# Reshaping a minibinder for Geomicrobium RNA 2',3'-cyclic phosphodiesterase

The starting design is a 71-residue minibinder with three helices and an acidic tail, set against strands and loops of the RNA 2',3'-cyclic phosphodiesterase from Geomicrobium. All structures and binding outcomes here are computed predictions, with no assay behind them.

Target sequence: MATHYFFGIHVPKETRAMILANRELQTAILPFKKQTHPSDYHITLKFFGQLSDELRNELIQSASELANKLKPFMINVEGIETFGLRNAPRVLYVETKLNQSLAQLQTMIEDEAKRLGIAKETRPYTPHITVARRFNGQAFTLPKTQINDRLHVVDFRLYEVRPNFIPRYHTVSQFTLKG

Starting binder: QTEEEEEAYDFLEEFMPNSKRQAREFIKRMYAEAVASGDPEKLREAKILMRVHNEYFAGEEDEDEDDGFDF

Modelled complex:
Amino acid sequence: MATHYFFGIHVPKETRAMILANRELQTAILPFKKQTHPSDYHITLKFFGQLSDELRNELIQSASELANKLKPFMINVEGIETFGLRNAPRVLYVETKLNQSLAQLQTMIEDEAKRLGIAKETRPYTPHITVARRFNGQAFTLPKTQINDRLHVVDFRLYEVRPNFIPRYHTVSQFTLKG
Amino acid sequence: QTEEEEEAYDFLEEFMPNSKRQAREFIKRMYAEAVASGDPEKLREAKILMRVHNEYFAGEEDEDEDDGFDF
């Protein structure tokens, strides 16, 4: 079975605790087939799928150099939304707001990946923290709860996907923003 | 659901949760790259994703009805 990789932002324990403490959200995830384990909360920057060892090492080198050009920044974590059908969503997620700094990081990652022969994503980037997947209830109603927090982005990571493990997403490399 | 189909659902959820059309476009690109490379594991992965794509997005609007997979 081929190993999948992606760049992502780790969700720090303060934001994780806020998500876990929201009773309405924790109730809303129960009818889903899969709840994201709290140690796996993340914001995806770019998913690669399979990578050769050589391409993976080149991406690591590029990401390390990229991280030296960017300062740590804050993003807003506010809102709850879904992907998929309104009454039977595929994904329930916590919204993260795209700001200039996050857009810059994501664009630089896309540009470096393209330089290495990996096609750019053409769809708009929608940063988010998935909390549940595959609604399996009668009719979903979005919880009327408030989420409003700030997340300090100090690094990003190359993750390896390990199906059927907890944690599912293993950090292969960590790139501290030093800019 | 087979273990492979579960992994394909997980892949779609991790990568392309927000658009049936965009997921289809990406899978078409994956397939083309897999054929060009001759890598049998990439080809197999792309084919599994093709099979599960319509089920995963069942009941959702597709802005281009003619963009099914024609393999």

Helix 1 presents the acids E6, D10, E13 and E14 to a basic patch of target K34, R133, R134 and R168, while binder F11 and F15 meet target F47. The following loop rests on target F83. In helix 3, E45 hydrogen-bonds to target H4 and Q50, and Y56 and F57 lie against target R90.

Each variant makes one or two swaps in the incumbent, the best design so far, and is compared with it. Residues belong to the binder unless marked as the target's.

## 1. F15H and E60I

F15 touches target F47 and hydrogen-bonds through backbone with target R123. Loop residue E60 contacts target G84 and L85 and forms a salt bridge with target R90. The variant shows a loss of predicted affinity. H15 meets target F6 and F47, while I60 keeps only target L85. The missing salt bridge or the more polar ring could be responsible.

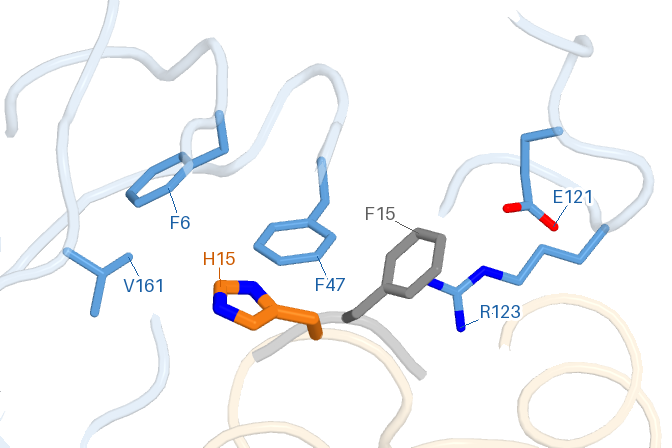
F15H near target F6, F47 and R123, with the old side chain gray, the new one orange and target residues blue. Throughout, dashed lines are the polar contacts of just the one model drawn; the text follows the consensus of the predictions, so the two can differ.

## 2. E13G and E14L

E13 pairs with target R133 and R134, and E14 with target R168 and Y169. Carrying these swaps, the binder is predicted to bind about as well as the incumbent, which stays. G13 makes no lasting contact, but L14 lies against target F6, F47 and Y169. Nonpolar packing may offset the lost salt bridges.

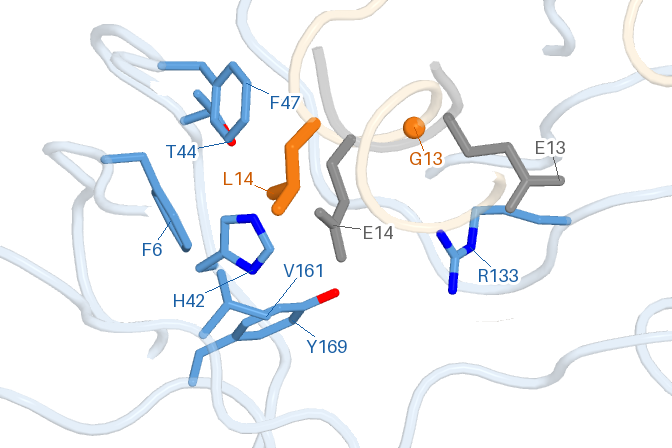
E13G and E14L among target F6, F47, R133 and Y169.

## 3. N18S and E41L

Loop residue N18 touches target F83, and E41 in helix 3 touches target A2. The swaps leave predicted binding about the same and are not kept. S18 still meets target F83, L41 has no stable partner, and P17 gains target V91. These modest changes may cancel.

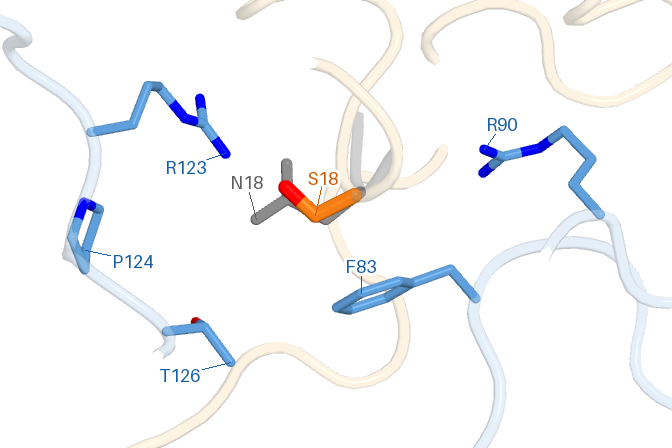
N18S near target F83, R90 and R123.

## 4. F15W and Y56E

F15 rests on target F47, and Y56 hydrogen-bonds to target R90. Predicted affinity falls. The binder cannot be placed reliably, so contacts offer no explanation and neither swap can be singled out.

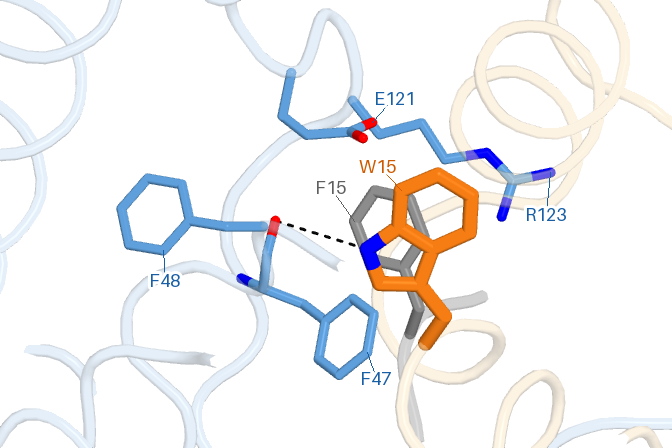
F15W with target F47, F48, E121 and R123.

## 5. E13W

E13 lies against target R133 and R134, complementing their charge. With tryptophan here, the binder is expected to bind more weakly than the incumbent. W13 touches target T130 and R133 but cannot form salt bridges. D10 also loses its bridge to target R134, and Y56 its hydrogen bond to target R90. Since glycine was tolerated alongside E14L, bulk may matter as well as charge.

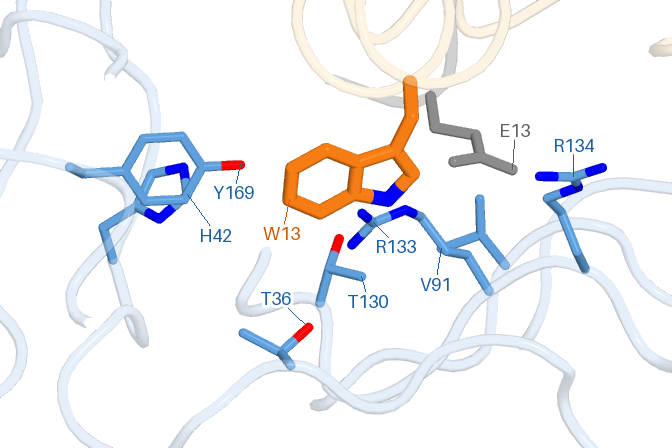
E13W near target T130, R133 and R134.

## 6. F15D and D39N

F15 contacts target F47 and R123, whereas loop residue D39 has no regular partner on the target. The swaps make predicted binding weaker. D15 keeps those contacts but brings a negative charge close to target E121, and D10 loses its bridge to target R134. Repulsion is a plausible cause, though D39N is not tested separately.

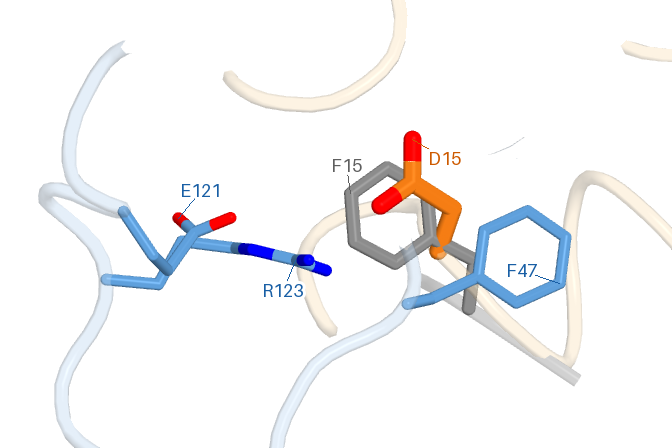
F15D beside target F47, E121 and R123.

## 7. E13R and Y56F

E13 bridges to target R133 and R134, and Y56 both leans on and hydrogen-bonds to target R90. The result is a large loss of predicted affinity. No dependable structure emerges to explain it. Chemistry suggests that arginine would be repelled by the basic patch, and removing the tyrosine hydroxyl may add to the cost.

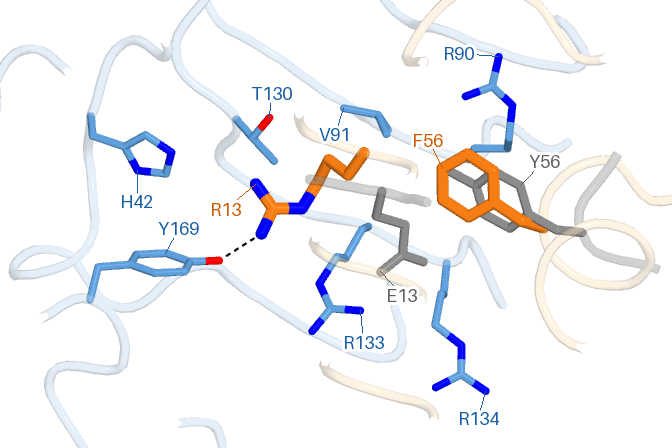
E13R and Y56F with target R90, R133 and R134.

## 8. E13D and N18H

E13 pairs with target R133 and R134, while N18 touches target F83. Carrying both swaps, the design is predicted to bind more strongly and becomes the incumbent. D13 preserves the salt bridges with a shorter side chain. H18 keeps target F83 and adds hydrogen bonds to target R123 and, through backbone, target R90. These may outweigh the loss of D10's bridge to target K34 and Y56's hydrogen bond to target R90, but the credit cannot be divided between the swaps.

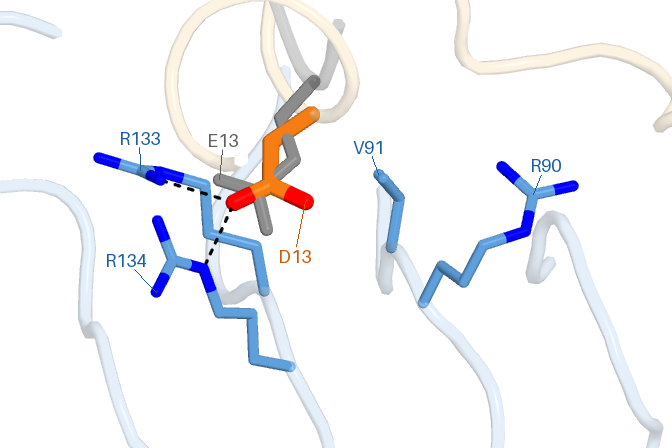
E13D near target R90, V91, R133 and R134.

## 9. R29Y and Y56W

R29 in helix 2 grazes target E121 and T122, and Y56 lies along target R90. The swaps make modelled binding much weaker. Y29 finds no lasting partner, while W56 spans target R90 and R134. D10 and D13 lose their bridges to target R134, and H18 its backbone hydrogen bond with target R90. The larger ring may disturb these arginines, although R29Y could contribute.

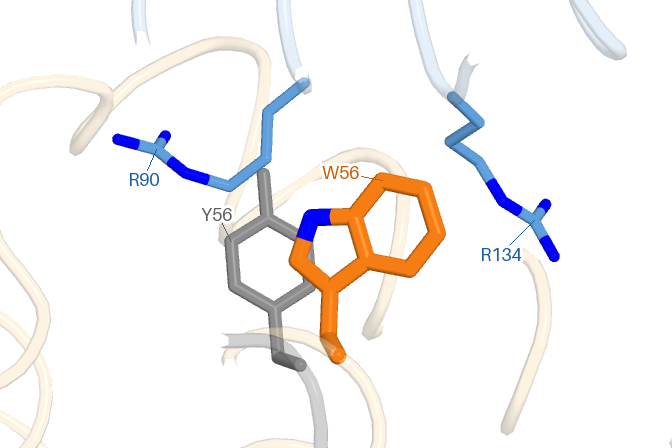
Y56W with target R90 and R134.

## 10. F11W and K42R

F11 sits against target H4 and F47, and K42 in helix 3 brushes target Q50. The variant loses predicted affinity. W11 keeps the same partners, R42 meets target Q50 more fully, and D10 regains target K34. These contacts do not account for the loss.

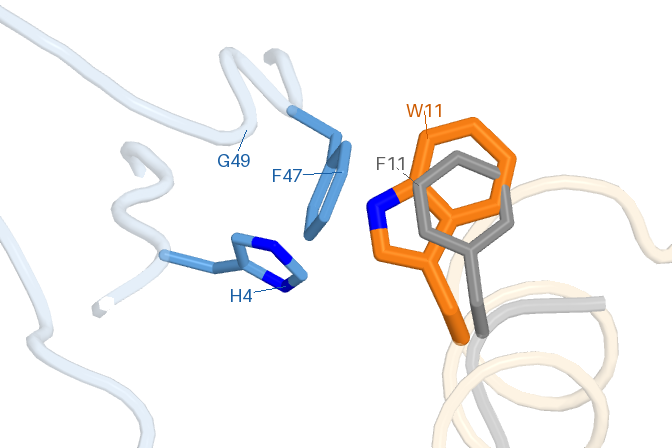
F11W beside target H4, F47 and G49.

## 11. M16Q and Y56R

Loop residue M16 touches target R123, and Y56 touches target R90. With these swaps, the binder is expected to be far weaker than the incumbent. Q16 holds no contact, R56 puts a positive charge beside target R90, and D10 and D13 lose their bridges to target R134. Repulsion and lost packing may both contribute.

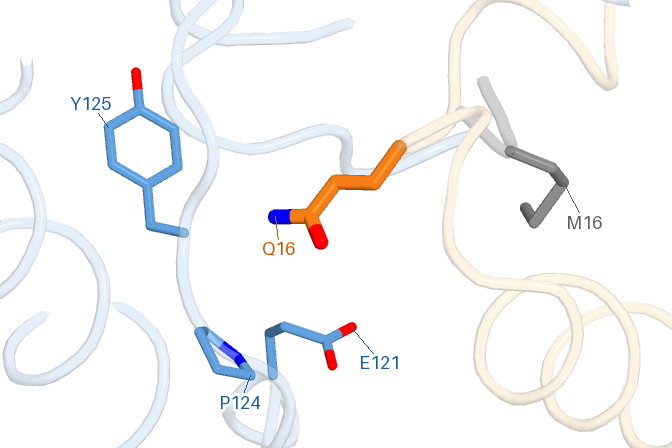
M16Q near target E121, P124 and Y125, with the old binder superimposed on the new pose.

## 12. F15A

In the incumbent, F15 meets target F6 and F47 and has a backbone hydrogen bond with target R123. The swap makes predicted binding stronger and is carried forward. A15 touches only target F47, but E6 gains a salt bridge to target K33, D10 regains target K34, and F11 reaches target M1. A small nonpolar side chain may let helix 1 settle better, consistent with the poorer variants containing histidine, tryptophan or aspartate here.

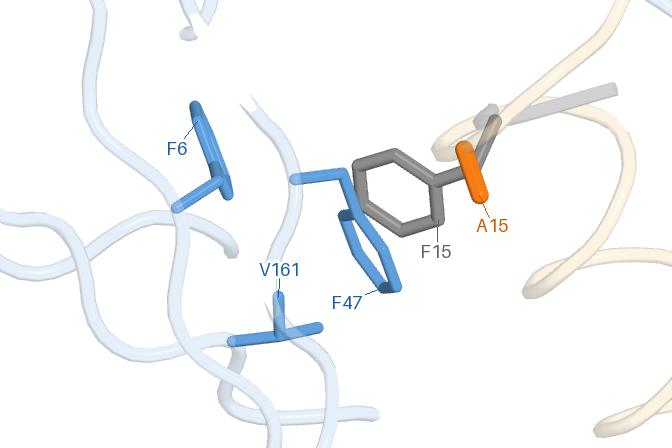
F15A near target F6, F47 and V161.

## 13. Q1M and D64E

Q1, at the binder's N-terminus, has no persistent target contact, while D64 in the tail bridges to target R123. The variant gains predicted affinity and becomes the incumbent. Neither new residue holds on to the target, although E6 adds a bridge to target K34. The local contacts do not explain the gain, which may be indirect.

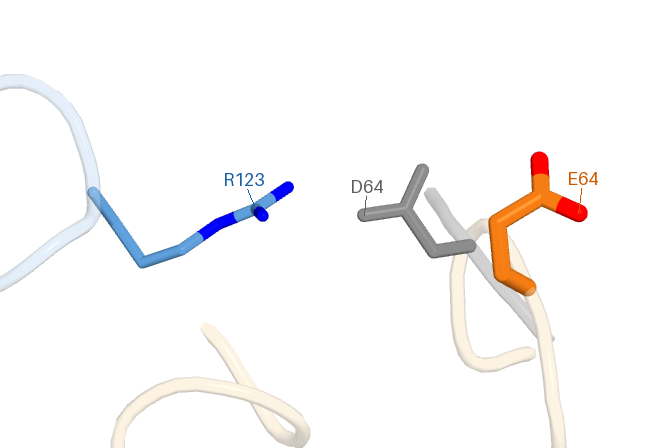
D64E with target R123.

## 14. K42M

K42 only skims target Q50. Carrying methionine instead, the binder is predicted to be weaker than the incumbent. M42 makes equally slight contact. Elsewhere, H18 gains target R123, but Q22's packing and R29's salt bridge with target E121 disappear, and E45's hydrogen bond shifts from target H4 to the backbone of target A2. Lysine may therefore help indirectly, by positioning other residues.

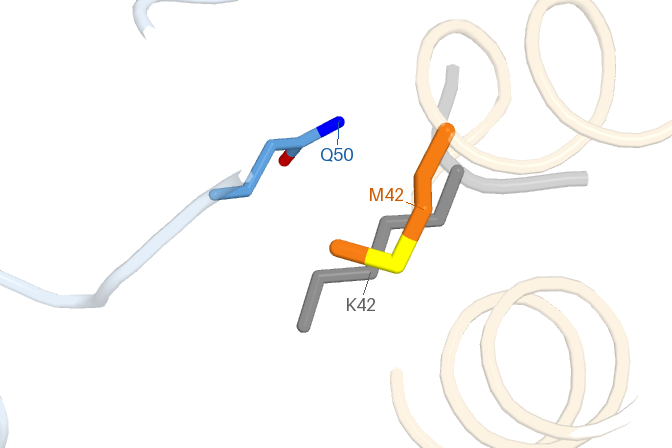
K42M beside target Q50.

## 15. E6D and K42M

E6 bridges to target K34 and R134, and K42 lies at the edge of target Q50. The swaps weaken computed binding. D6 preserves the glutamate's interactions, M42 rests against target Q50, and E45 again bonds to the backbone of target A2. K42M was unfavorable alone and may suffice to explain the result; E6D does not rescue it.

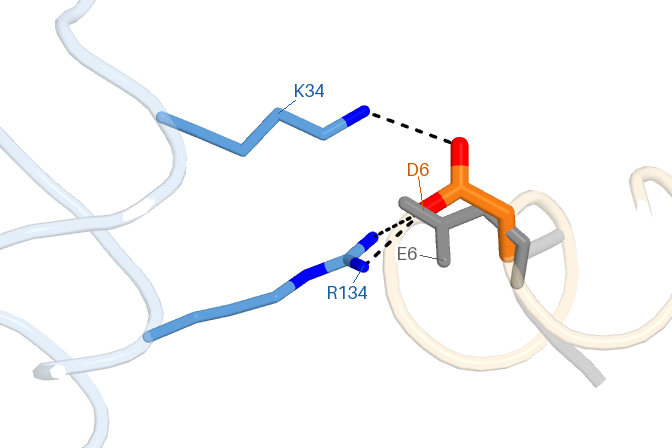
E6D with target K34 and R134.

## 16. F11V and E63D

F11 contacts target M1, H4 and F47, and E63 in the tail bridges to target R123. Predicted affinity drops. D63 retains the bridge and V11 keeps target H4 and F47, but both V11 and L49 are out of contact with target M1. Valine may be too small for this site, though its effect is not isolated.

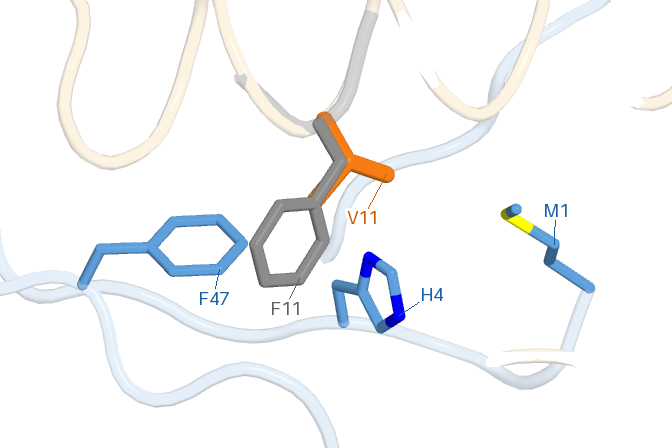
F11V near target M1, H4 and F47.

## The resulting design

The best design is variant 13, which carries Q1M, E13D, F15A, N18H and D64E. It is predicted to bind far better than the starting design, and its interface is modelled with confidence.

Final binder: MTEEEEEAYDFLDEAMPHSKRQAREFIKRMYAEAVASGDPEKLREAKILMRVHNEYFAGEEDEEEDDGFDF

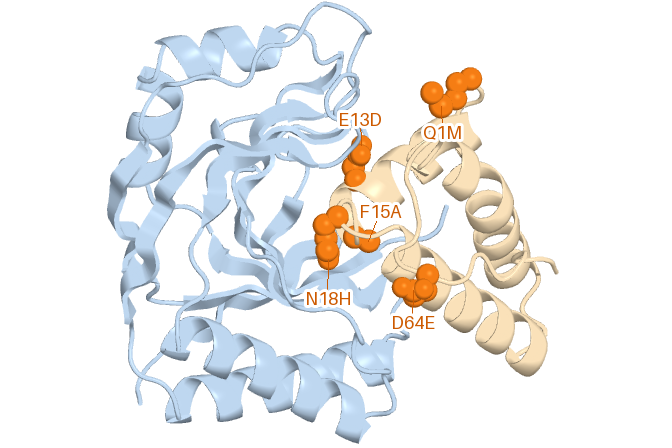
The final complex, with the target pale blue, the binder pale orange and side chains that differ from the start as orange spheres.

## What the target wants

The predictions favor an acidic face on helix 1, with positions 6, 10, 13 and 14 meeting target K34, R133, R134 and R168. Aspartate suits position 13, whereas variants with tryptophan or arginine there fare worse. Several weaker variants lose salt bridges to target R134, although the E13G and E14L pair suggests that nonpolar packing can compensate.

Around target F47, the preferred arrangement is phenylalanine at 11 and a small nonpolar alanine at 15. Variants with polar, acidic or larger residues than the original at 15 do worse. In the adjoining loop, P17 and H18 cover target F83, with histidine's benefit seen only together with E13D.

At target R90, the predictions favor keeping aromatic Y56 and acidic E60. Every variant replacing Y56 is predicted to be weaker, often greatly, though each includes a second swap. Lysine is preferred at 42 despite its slight contact. Finally, the predictions argue against placing like charges together, particularly an acid near target E121 or an arginine near target R90, R133 or R134.